# Reshaping a nanobody against a ribonuclease P protein

The target was the protein component of ribonuclease P from Fastidiosibacteraceae, or possibly one domain of it. The site combined a helical face with neighbouring strands and loops, a mixture of hydrophobic, polar and basic side chains. All structures and outcomes here were computed, with a modelled interface deciding each verdict in place of an assay.

Target sequence: MQLNSLAKEFILDAKGFSLGFSRICQKVHTKHFSYLIAKGEDLHSGVGVITGKKKVKRAVQRNLCRRLNKEMFRQHKALFEKTMLIVVTNHNAARATKEELWHSINEFLAKYA

Starting nanobody: QVQLQESGGGLVQAGGSLRLSCAASGTIDDFDLRGWYRQAPGKERELVAGISSPGNPAYADSVKSRFTISRDNAKNTVYLQMNSLKPEDTAVYYCAAMDIEKFGEAYWGQGTQVTVSS

In silico complex, binder last:
Amino acid sequence: MQLNSLAKEFILDAKGFSLGFSRICQKVHTKHFSYLIAKGEDLHSGVGVITGKKKVKRAVQRNLCRRLNKEMFRQHKALFEKTMLIVVTNHNAARATKEELWHSINEFLAKYA
Amino acid sequence: QVQLQESGGGLVQAGGSLRLSCAASGTIDDFDLRGWYRQAPGKERELVAGISSPGNPAYADSVKSRFTISRDNAKNTVYLQMNSLKPEDTAVYYCAAMDIEKFGEAYWGQGTQVTVSS
Repeated sequence: MQLNSLAKEFILDAKGFSLGFSRICQKVHTKHFSYLIAKGEDLHSGVGVITGKKKVKRAVQRNLCRRLNKEMFRQHKALFEKTMLIVVTNHNAARATKEELWHSINEFLAKYA
Repeated sequence: QVQLQESGGGLVQAGGSLRLSCAASGTIDDFDLRGWYRQAPGKERELVAGISSPGNPAYADSVKSRFTISRDNAKNTVYLQMNSLKPEDTAVYYCAAMDIEKFGEAYWGQGTQVTVSS
């Protein structure tokens, strides 16, 4: 099987979030997502996506937001060496189409890369 | 607006115990991250323990099994139980809260000194 999914070691857990929290050095805002970037020589590359029920009530939409940002991370791993990326979904994502969500993700990449 | 108030630091002999408390005032959304960090003189601030509002706790390797983080959501308070203290645990301990849904707004306490004598 040819694997294009994001390997589990790149998915942030509680320790990853706690480590990244203290080392955030850049924040990038887009219409649908806010991106917190933590960097350090001892950091493991990883991504965590926060999708709150209060801001995005439908589970299918929350899952879409998670999948798209994880796919972006997977496609651009070289940009995130020694980097923890925390993605916060805002309420504008609640009714956004997949194309609109990708527009925000591409805006992030243009500002970050 | 979130304000953090720390308590429970002090001087203790090696092998002893202390319990730190961090009460938060104000409203933090459902996806917050609370934690304890420490900084010894001349060193970088390091993670001690973290806990998310719905998640499991996480610990630095150096304190695992000796320290326990917990939270009381009704009191909006996070605790750090520190057992079997060692001189290398001597540091200023900072509590922290991040309101992840407010673009990761980070709040830090002023720190409390923990000193472990041999």

Numbering runs sequentially along each chain, not by an antibody scheme. The target's helical face presented Ala14, Lys15, Ser18, Leu19, Phe21 and Ser22, and its strands Lys27, His29, Ser34, Leu36, Ile50 and Val88. Every replacement was made in the nanobody, and each mutant was built on and compared with the best design so far, the reference.

## Mutant 1: positions 58 and 98

Lysine in place of Ala58, with alanine in place of Met98, gave a much worse predicted binder. Ala58, in CDR2, had rested against the target's Ala14 and Lys15, and Met98, in CDR3, against its Phe21. The mutant could not be placed reliably on the target. Either charge repulsion near the target's Lys15 or lost hydrophobic contact could have been responsible.

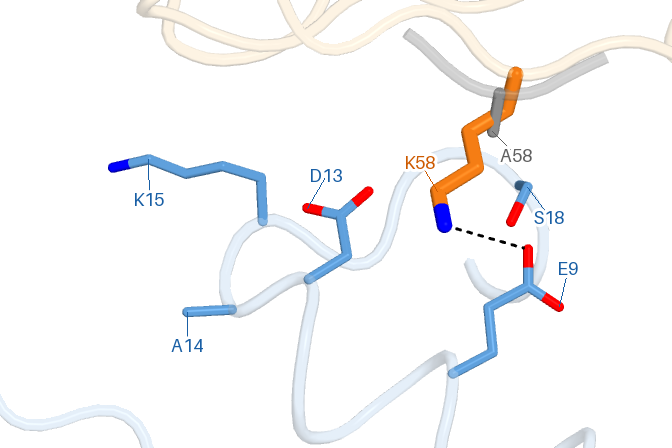
Lysine in place of Ala58 near the target's Ala14, Lys15 and Ser18, with the old side chain gray, the new one orange and target residues blue. Only one of the repeated predictions is pictured each time, with dashes for its possible hydrogen bonds; only those that persist from model to model count as bonds in the text.

## Mutant 2: positions 59 and 100

For arginine in place of Tyr59 and lysine in place of Ile100, the prediction was sharply reduced binding. Tyr59, in CDR2, had only grazed the target's Lys15, while Ile100, in CDR3, lay against its Ile50. No dependable complex emerged. A charge would suit that greasy contact poorly, although the two replacements could not be separated.

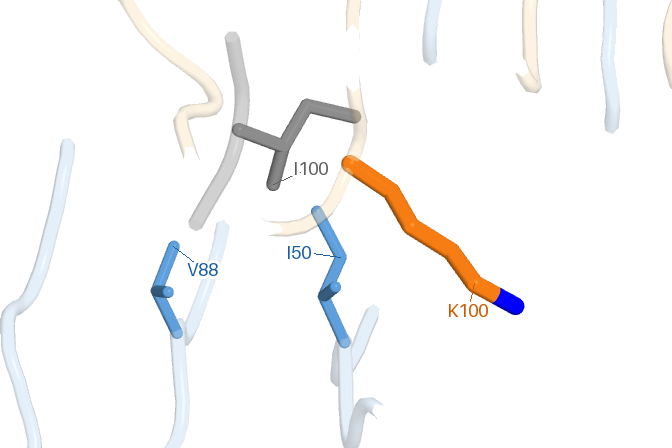
Lysine in place of Ile100, with the target's Ile50 and Val88.

## Mutant 3: position 50

With asparagine in place of Gly50, predicted affinity was severely compromised. This CDR2 glycine had just brushed the target's Ser18, and the mutant's position on the target was uncertain. Perhaps there was no room for a side chain, or the nanobody needed glycine's backbone freedom.

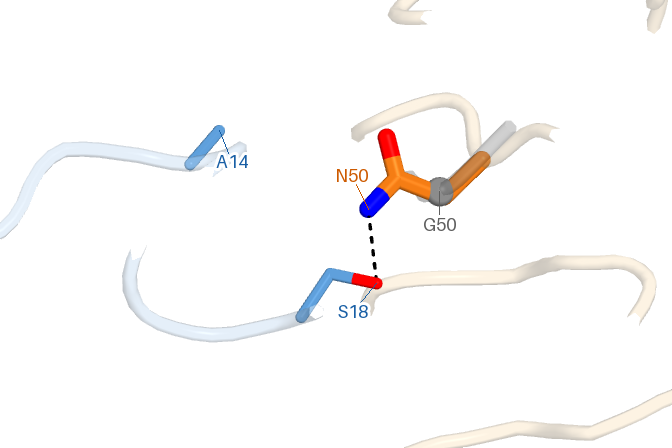
Asparagine in place of Gly50, with the target's Ala14 and Ser18.

## Mutant 4: positions 50 and 103

The mutant with leucine in place of Gly50 and asparagine in place of Phe103 was predicted to bind far less favorably than the reference. Phe103, in CDR3, had covered the target's Lys27, His29, Ser34 and Leu36. No convincing binding mode remained. Losing the ring may have mattered, but crowding at the nanobody's position 50 might have been enough alone.

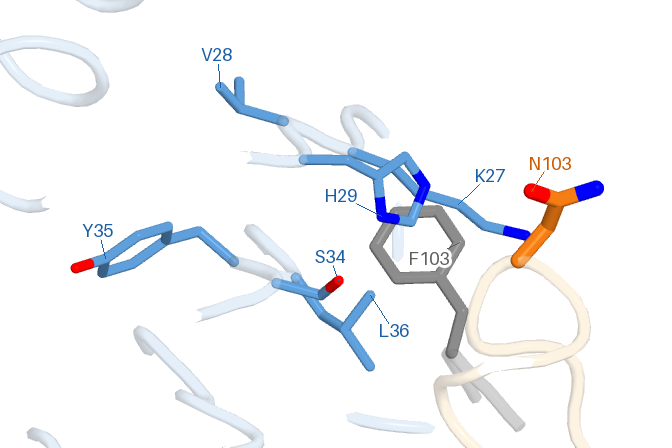
Asparagine in place of Phe103, with the target's Lys27, His29, Ser34 and Leu36.

## Mutant 5: position 98

Lysine in place of Met98 made a far poorer predicted binder, with no trustworthy placement. The two side chains are similarly long and flexible, but lysine ends in a charge. Burying that charge where methionine had met the target's Phe21 was probably costly.

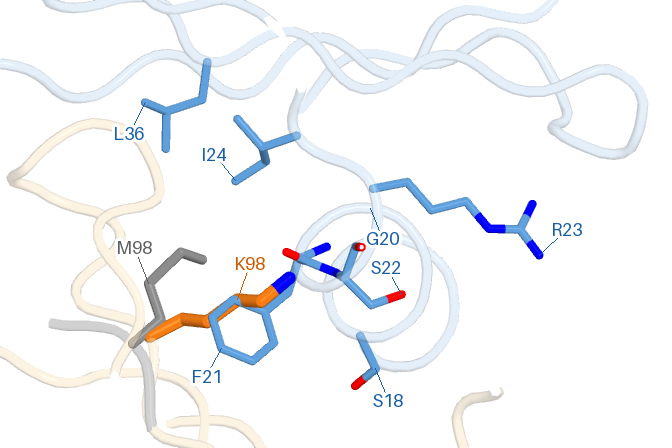
Lysine in place of Met98, laid onto the earlier design's pose, near the target's Phe21, Ser22 and Ile24.

## Mutant 6: positions 33 and 106

Tyrosine in place of Leu33, together with leucine in place of Ala106, was predicted to enhance binding. In CDR1, Leu33 had touched the target's Phe17, whereas tyrosine lay against its Ser18 and Phe21 and hydrogen-bonded to that serine. In CDR3, position 106 traded the target's Phe21 for Ser22.

The nanobody's Tyr37, Ala96 and Trp108 all lost contact with the target's Phe21, so the interface had rearranged. Tyrosine's ring and hydroxyl seemed well matched to an aromatic and a serine, but the gain belonged to the pair. This became the reference.

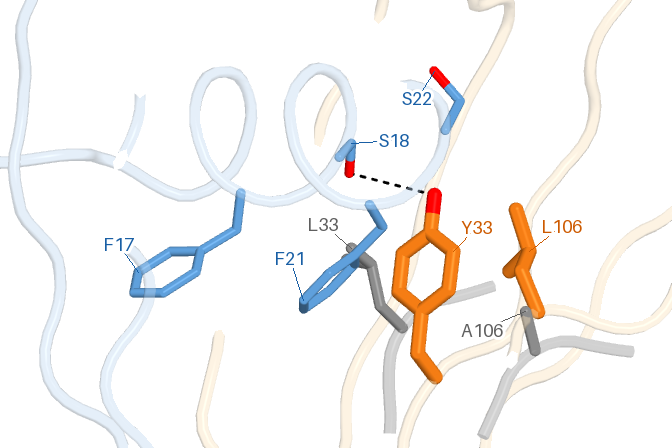
Tyrosine in place of Leu33 and leucine in place of Ala106, with the target's Phe17, Ser18, Phe21 and Ser22.

## Mutant 7: position 50

Asparagine in place of Gly50, now on the new reference, left predicted affinity badly compromised. The glycine had still sat at the edge of the target's Ser18, and the mutant again could not be positioned with confidence. The rearrangement had apparently made this spot no more accommodating.

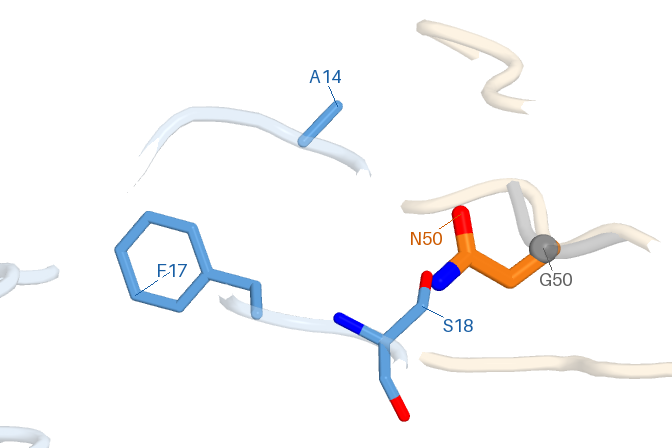
Asparagine in place of Gly50, laid onto the earlier design's pose, with the target's Ala14, Phe17 and Ser18.

## Mutant 8: positions 55 and 103

The mutant with lysine in place of Gly55 and threonine in place of Phe103 was predicted to bind more favorably than the reference. The nanobody's position 55, in CDR2, made no consistent target contact before or after. Phe103 by this stage only skimmed the target's Lys27, as did threonine. The contacts did not explain the gain, but both replacements were carried forward.

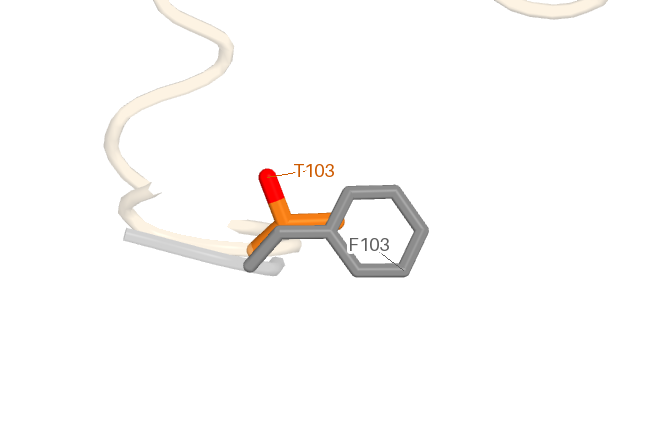
Threonine in place of Phe103, with no target residue near enough to be drawn.

## Mutant 9: position 58

Leucine in place of Ala58 produced a much weaker predicted binder, whose placement was unreliable. Alanine's methyl group had fitted against the target's Ala14 and Lys15. Since uncharged leucine fared badly alone, bulk was the likely problem, and it may also have contributed with the earlier lysine.

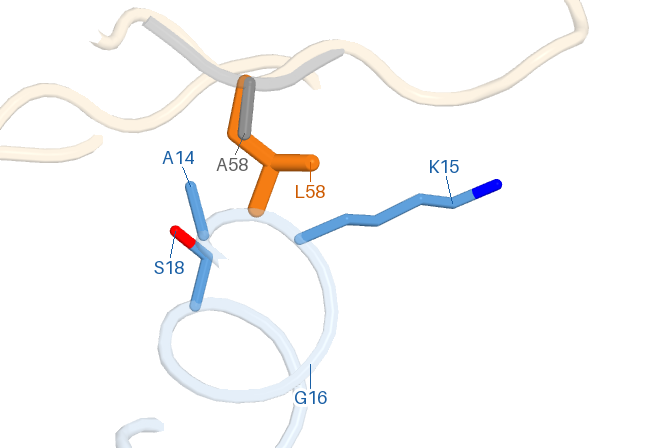
Leucine in place of Ala58, laid onto the earlier design's pose, with the target's Ala14, Lys15 and Ser18.

## Mutant 10: position 56

The prediction for serine in place of Asn56 was reduced binding. Both residues, in CDR2, made only glancing contact with the target's Ala14, and the nanobody's Lys55 now settled against that alanine. The contacts offered no clear reason for the decline.

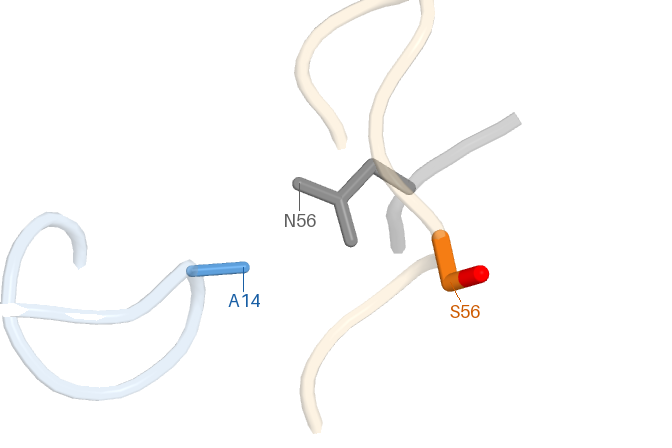
Serine in place of Asn56, with the target's Ala14.

## Mutant 11: position 98

Predicted affinity fell steeply with valine in place of Met98. Valine still reached the target's Phe21, but the backbone hydrogen bond from the nanobody's Gly104 to the target's Lys27 disappeared, as did the contact of framework Trp108 with the target's Ser22. Hydrophobicity alone seemed insufficient: methionine's long, unbranched, neutral chain may have helped seat the surrounding loop.

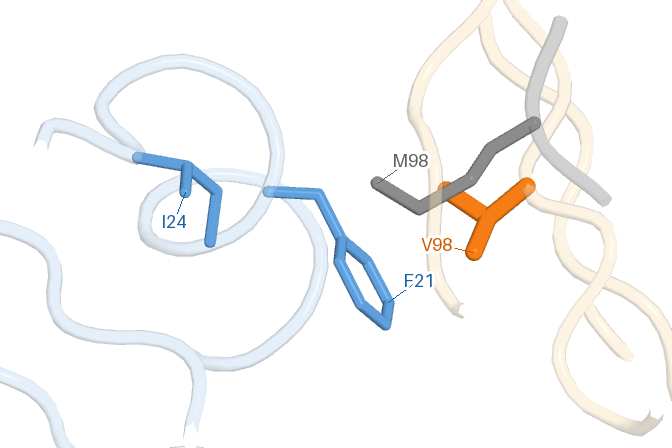
Valine in place of Met98, with the target's Phe21 and Ile24.

## Mutant 12: positions 33 and 100

With leucine in place of Tyr33 and valine in place of Ile100, the modelled nanobody bound far less favorably and had no well-defined position. Leucine could not make tyrosine's hydrogen bond to the target's Ser18, and valine shortened a side chain that by now touched the target's Phe21, Ile50 and Val88. Leucine had been tolerated in the starting design, so the valine or the changed surroundings probably played a part.

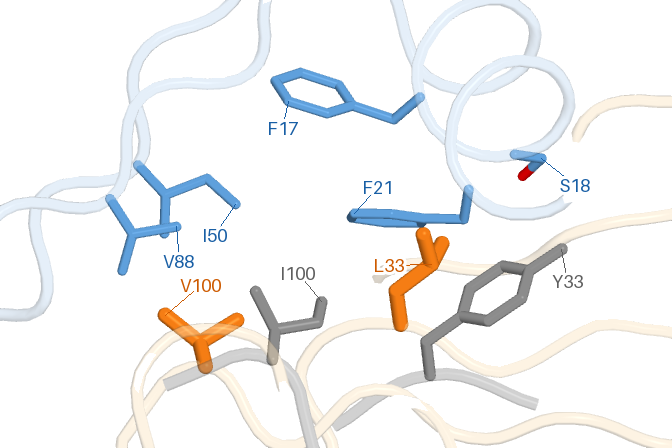
Leucine in place of Tyr33 and valine in place of Ile100, with the target's Ser18, Phe21, Ile50 and Val88.

## Mutant 13: positions 33 and 106

Phenylalanine in place of Tyr33, with glutamate in place of Leu106, gave a far worse predicted binder and no credible complex. Phenylalanine kept the ring but lacked the hydroxyl for bonding to the target's Ser18. Glutamate brought a charge where leucine had leaned on the target's Ser22. Either could have done the damage.

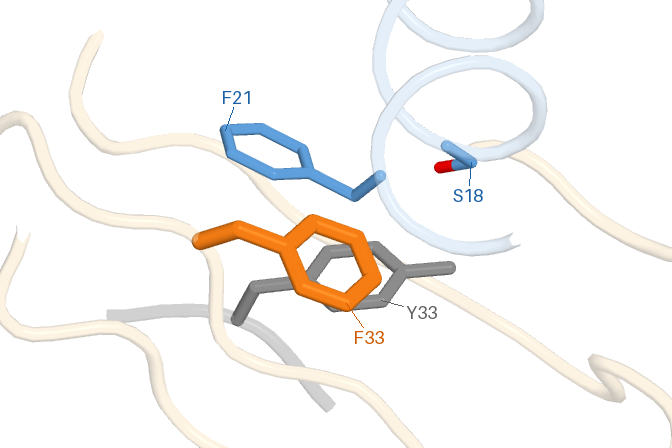
Phenylalanine in place of Tyr33, with the target's Ser18 and Phe21.

## Mutant 14: positions 59 and 100

Glutamate in place of Tyr59 and arginine in place of Ile100 were predicted to reduce binding greatly. The mutant's placement was uncertain, even though glutamate might have complemented the target's Lys15, which tyrosine had grazed. As in mutant 2, a positive charge faced the target's hydrophobic Ile50 and Val88. That was a plausible common cause, though both mutants also lacked Tyr59.

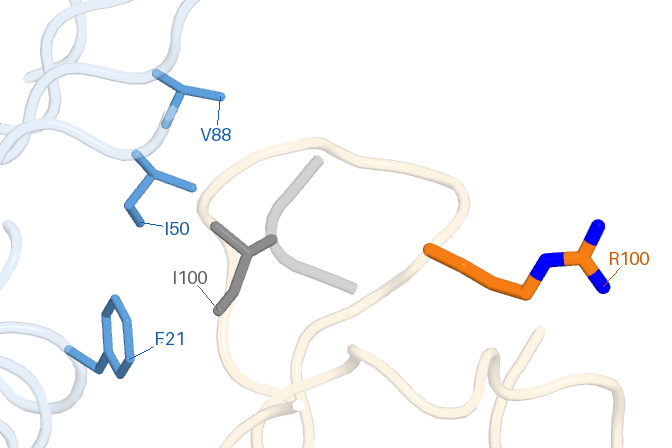
Arginine in place of Ile100, laid onto the earlier design's pose, with the target's Phe21, Ile50 and Val88.

## Mutant 15: position 106

With glycine in place of Leu106, predicted affinity was compromised. Leucine's contact with the target's Ser22 gave way to a faint touch on Phe21. The nanobody's Tyr37 and Ala96 regained that phenylalanine while Ile100 lost it, and Tyr33 picked up the target's Phe17. This partial return to the starting arrangement suggested that leucine's bulk helped hold the newer one.

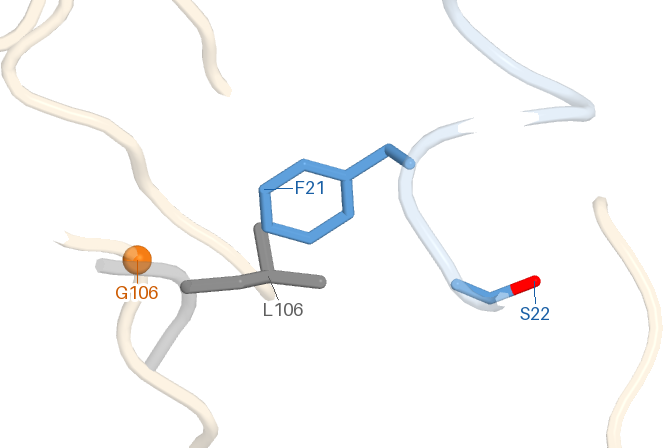
Glycine in place of Leu106, with the target's Phe21 and Ser22.

## Mutant 16: position 104

The mutant with histidine in place of Gly104 was computed to bind more favorably than the reference. This CDR3 glycine had offered only a backbone hydrogen bond to the target's Lys27. Histidine kept it and laid its ring against the target's Lys27, His29, Ser34, Leu36 and Val88, largely the patch Phe103 had covered at the start. A flat, partly polar ring probably suited this mixed strand surface, and the mutant became the reference.

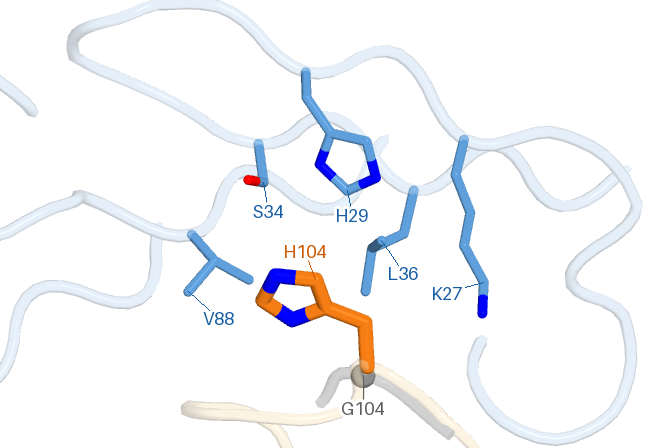
Histidine in place of Gly104, with the target's Lys27, His29, Ser34, Leu36 and Val88.

## Mutant 17: position 103

Leucine in place of Thr103 made a worse predicted binder. Like threonine, it scarcely met the target's Lys27, but the neighbouring His104 lost contact with the target's Ser34 and Leu36. Position 103 thus seemed to act indirectly, through how the loop presented the histidine.

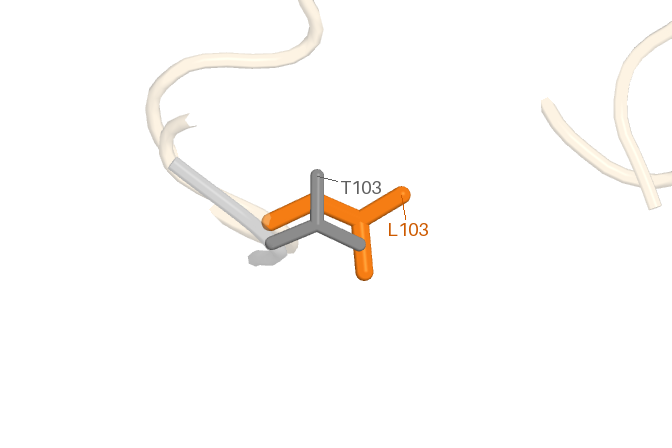
Leucine in place of Thr103, with no target residue within drawing range.

## Mutant 18: position 101

Aspartate in place of Glu101 was predicted to leave binding about the same. Glutamate, in CDR3, had rested against the target's Lys55. Aspartate kept that contact and added a salt bridge and a backbone hydrogen bond to the lysine, perhaps too exposed to solvent to yield a net gain. The reference kept its glutamate.

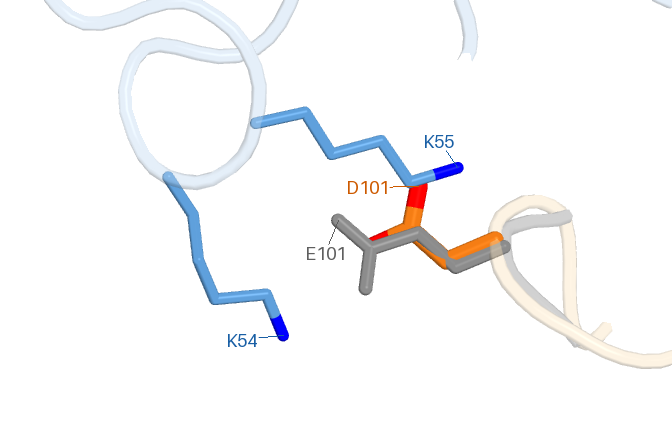
Aspartate in place of Glu101, with the target's Lys54 and Lys55.

## The final design and what the target wants

The best design was mutant 16, carrying Tyr33, Lys55, Thr103, His104 and Leu106. It was predicted to bind far better than the starting nanobody, with a confidently modelled interface.

Final nanobody: QVQLQESGGGLVQAGGSLRLSCAASGTIDDFDYRGWYRQAPGKERELVAGISSPKNPAYADSVKSRFTISRDNAKNTVYLQMNSLKPEDTAVYYCAAMDIEKTHELYWGQGTQVTVSS

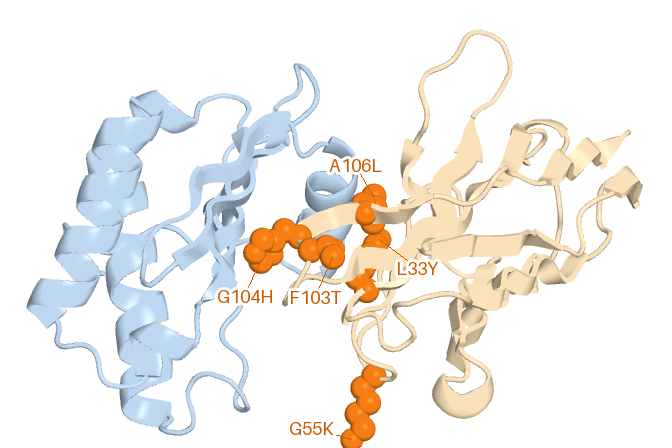
The final complex, with the target pale blue, the nanobody pale orange and side chains that differ from the start as orange spheres.

On the target's helical face, the predictions favored hydrophobic cover for Phe21 and hydrogen bonds to Ser18. The nanobody met these needs with tyrosine at 33, methionine at 98 and isoleucine at 100, supported by leucine at 106 against the target's Ser22. Framework Tyr37, Leu47 and Trp108 completed this face but were never varied.

On the strands, they favored a partly polar ring at nanobody position 104, with threonine preferred to leucine beside it. Acidic residues complemented the basic rim: the nanobody's Asp61 and Glu105 formed salt bridges with the target's Lys15 and Lys27, respectively, and either acid served at 101.

The predictions argued against enlarging the nanobody's Gly50 or Ala58, charging or shortening Met98, stripping the side chain from Leu106 and putting serine in place of Asn56. Positive charge at 100 and loss of Tyr33 also looked unfavorable, though each was seen only alongside another replacement.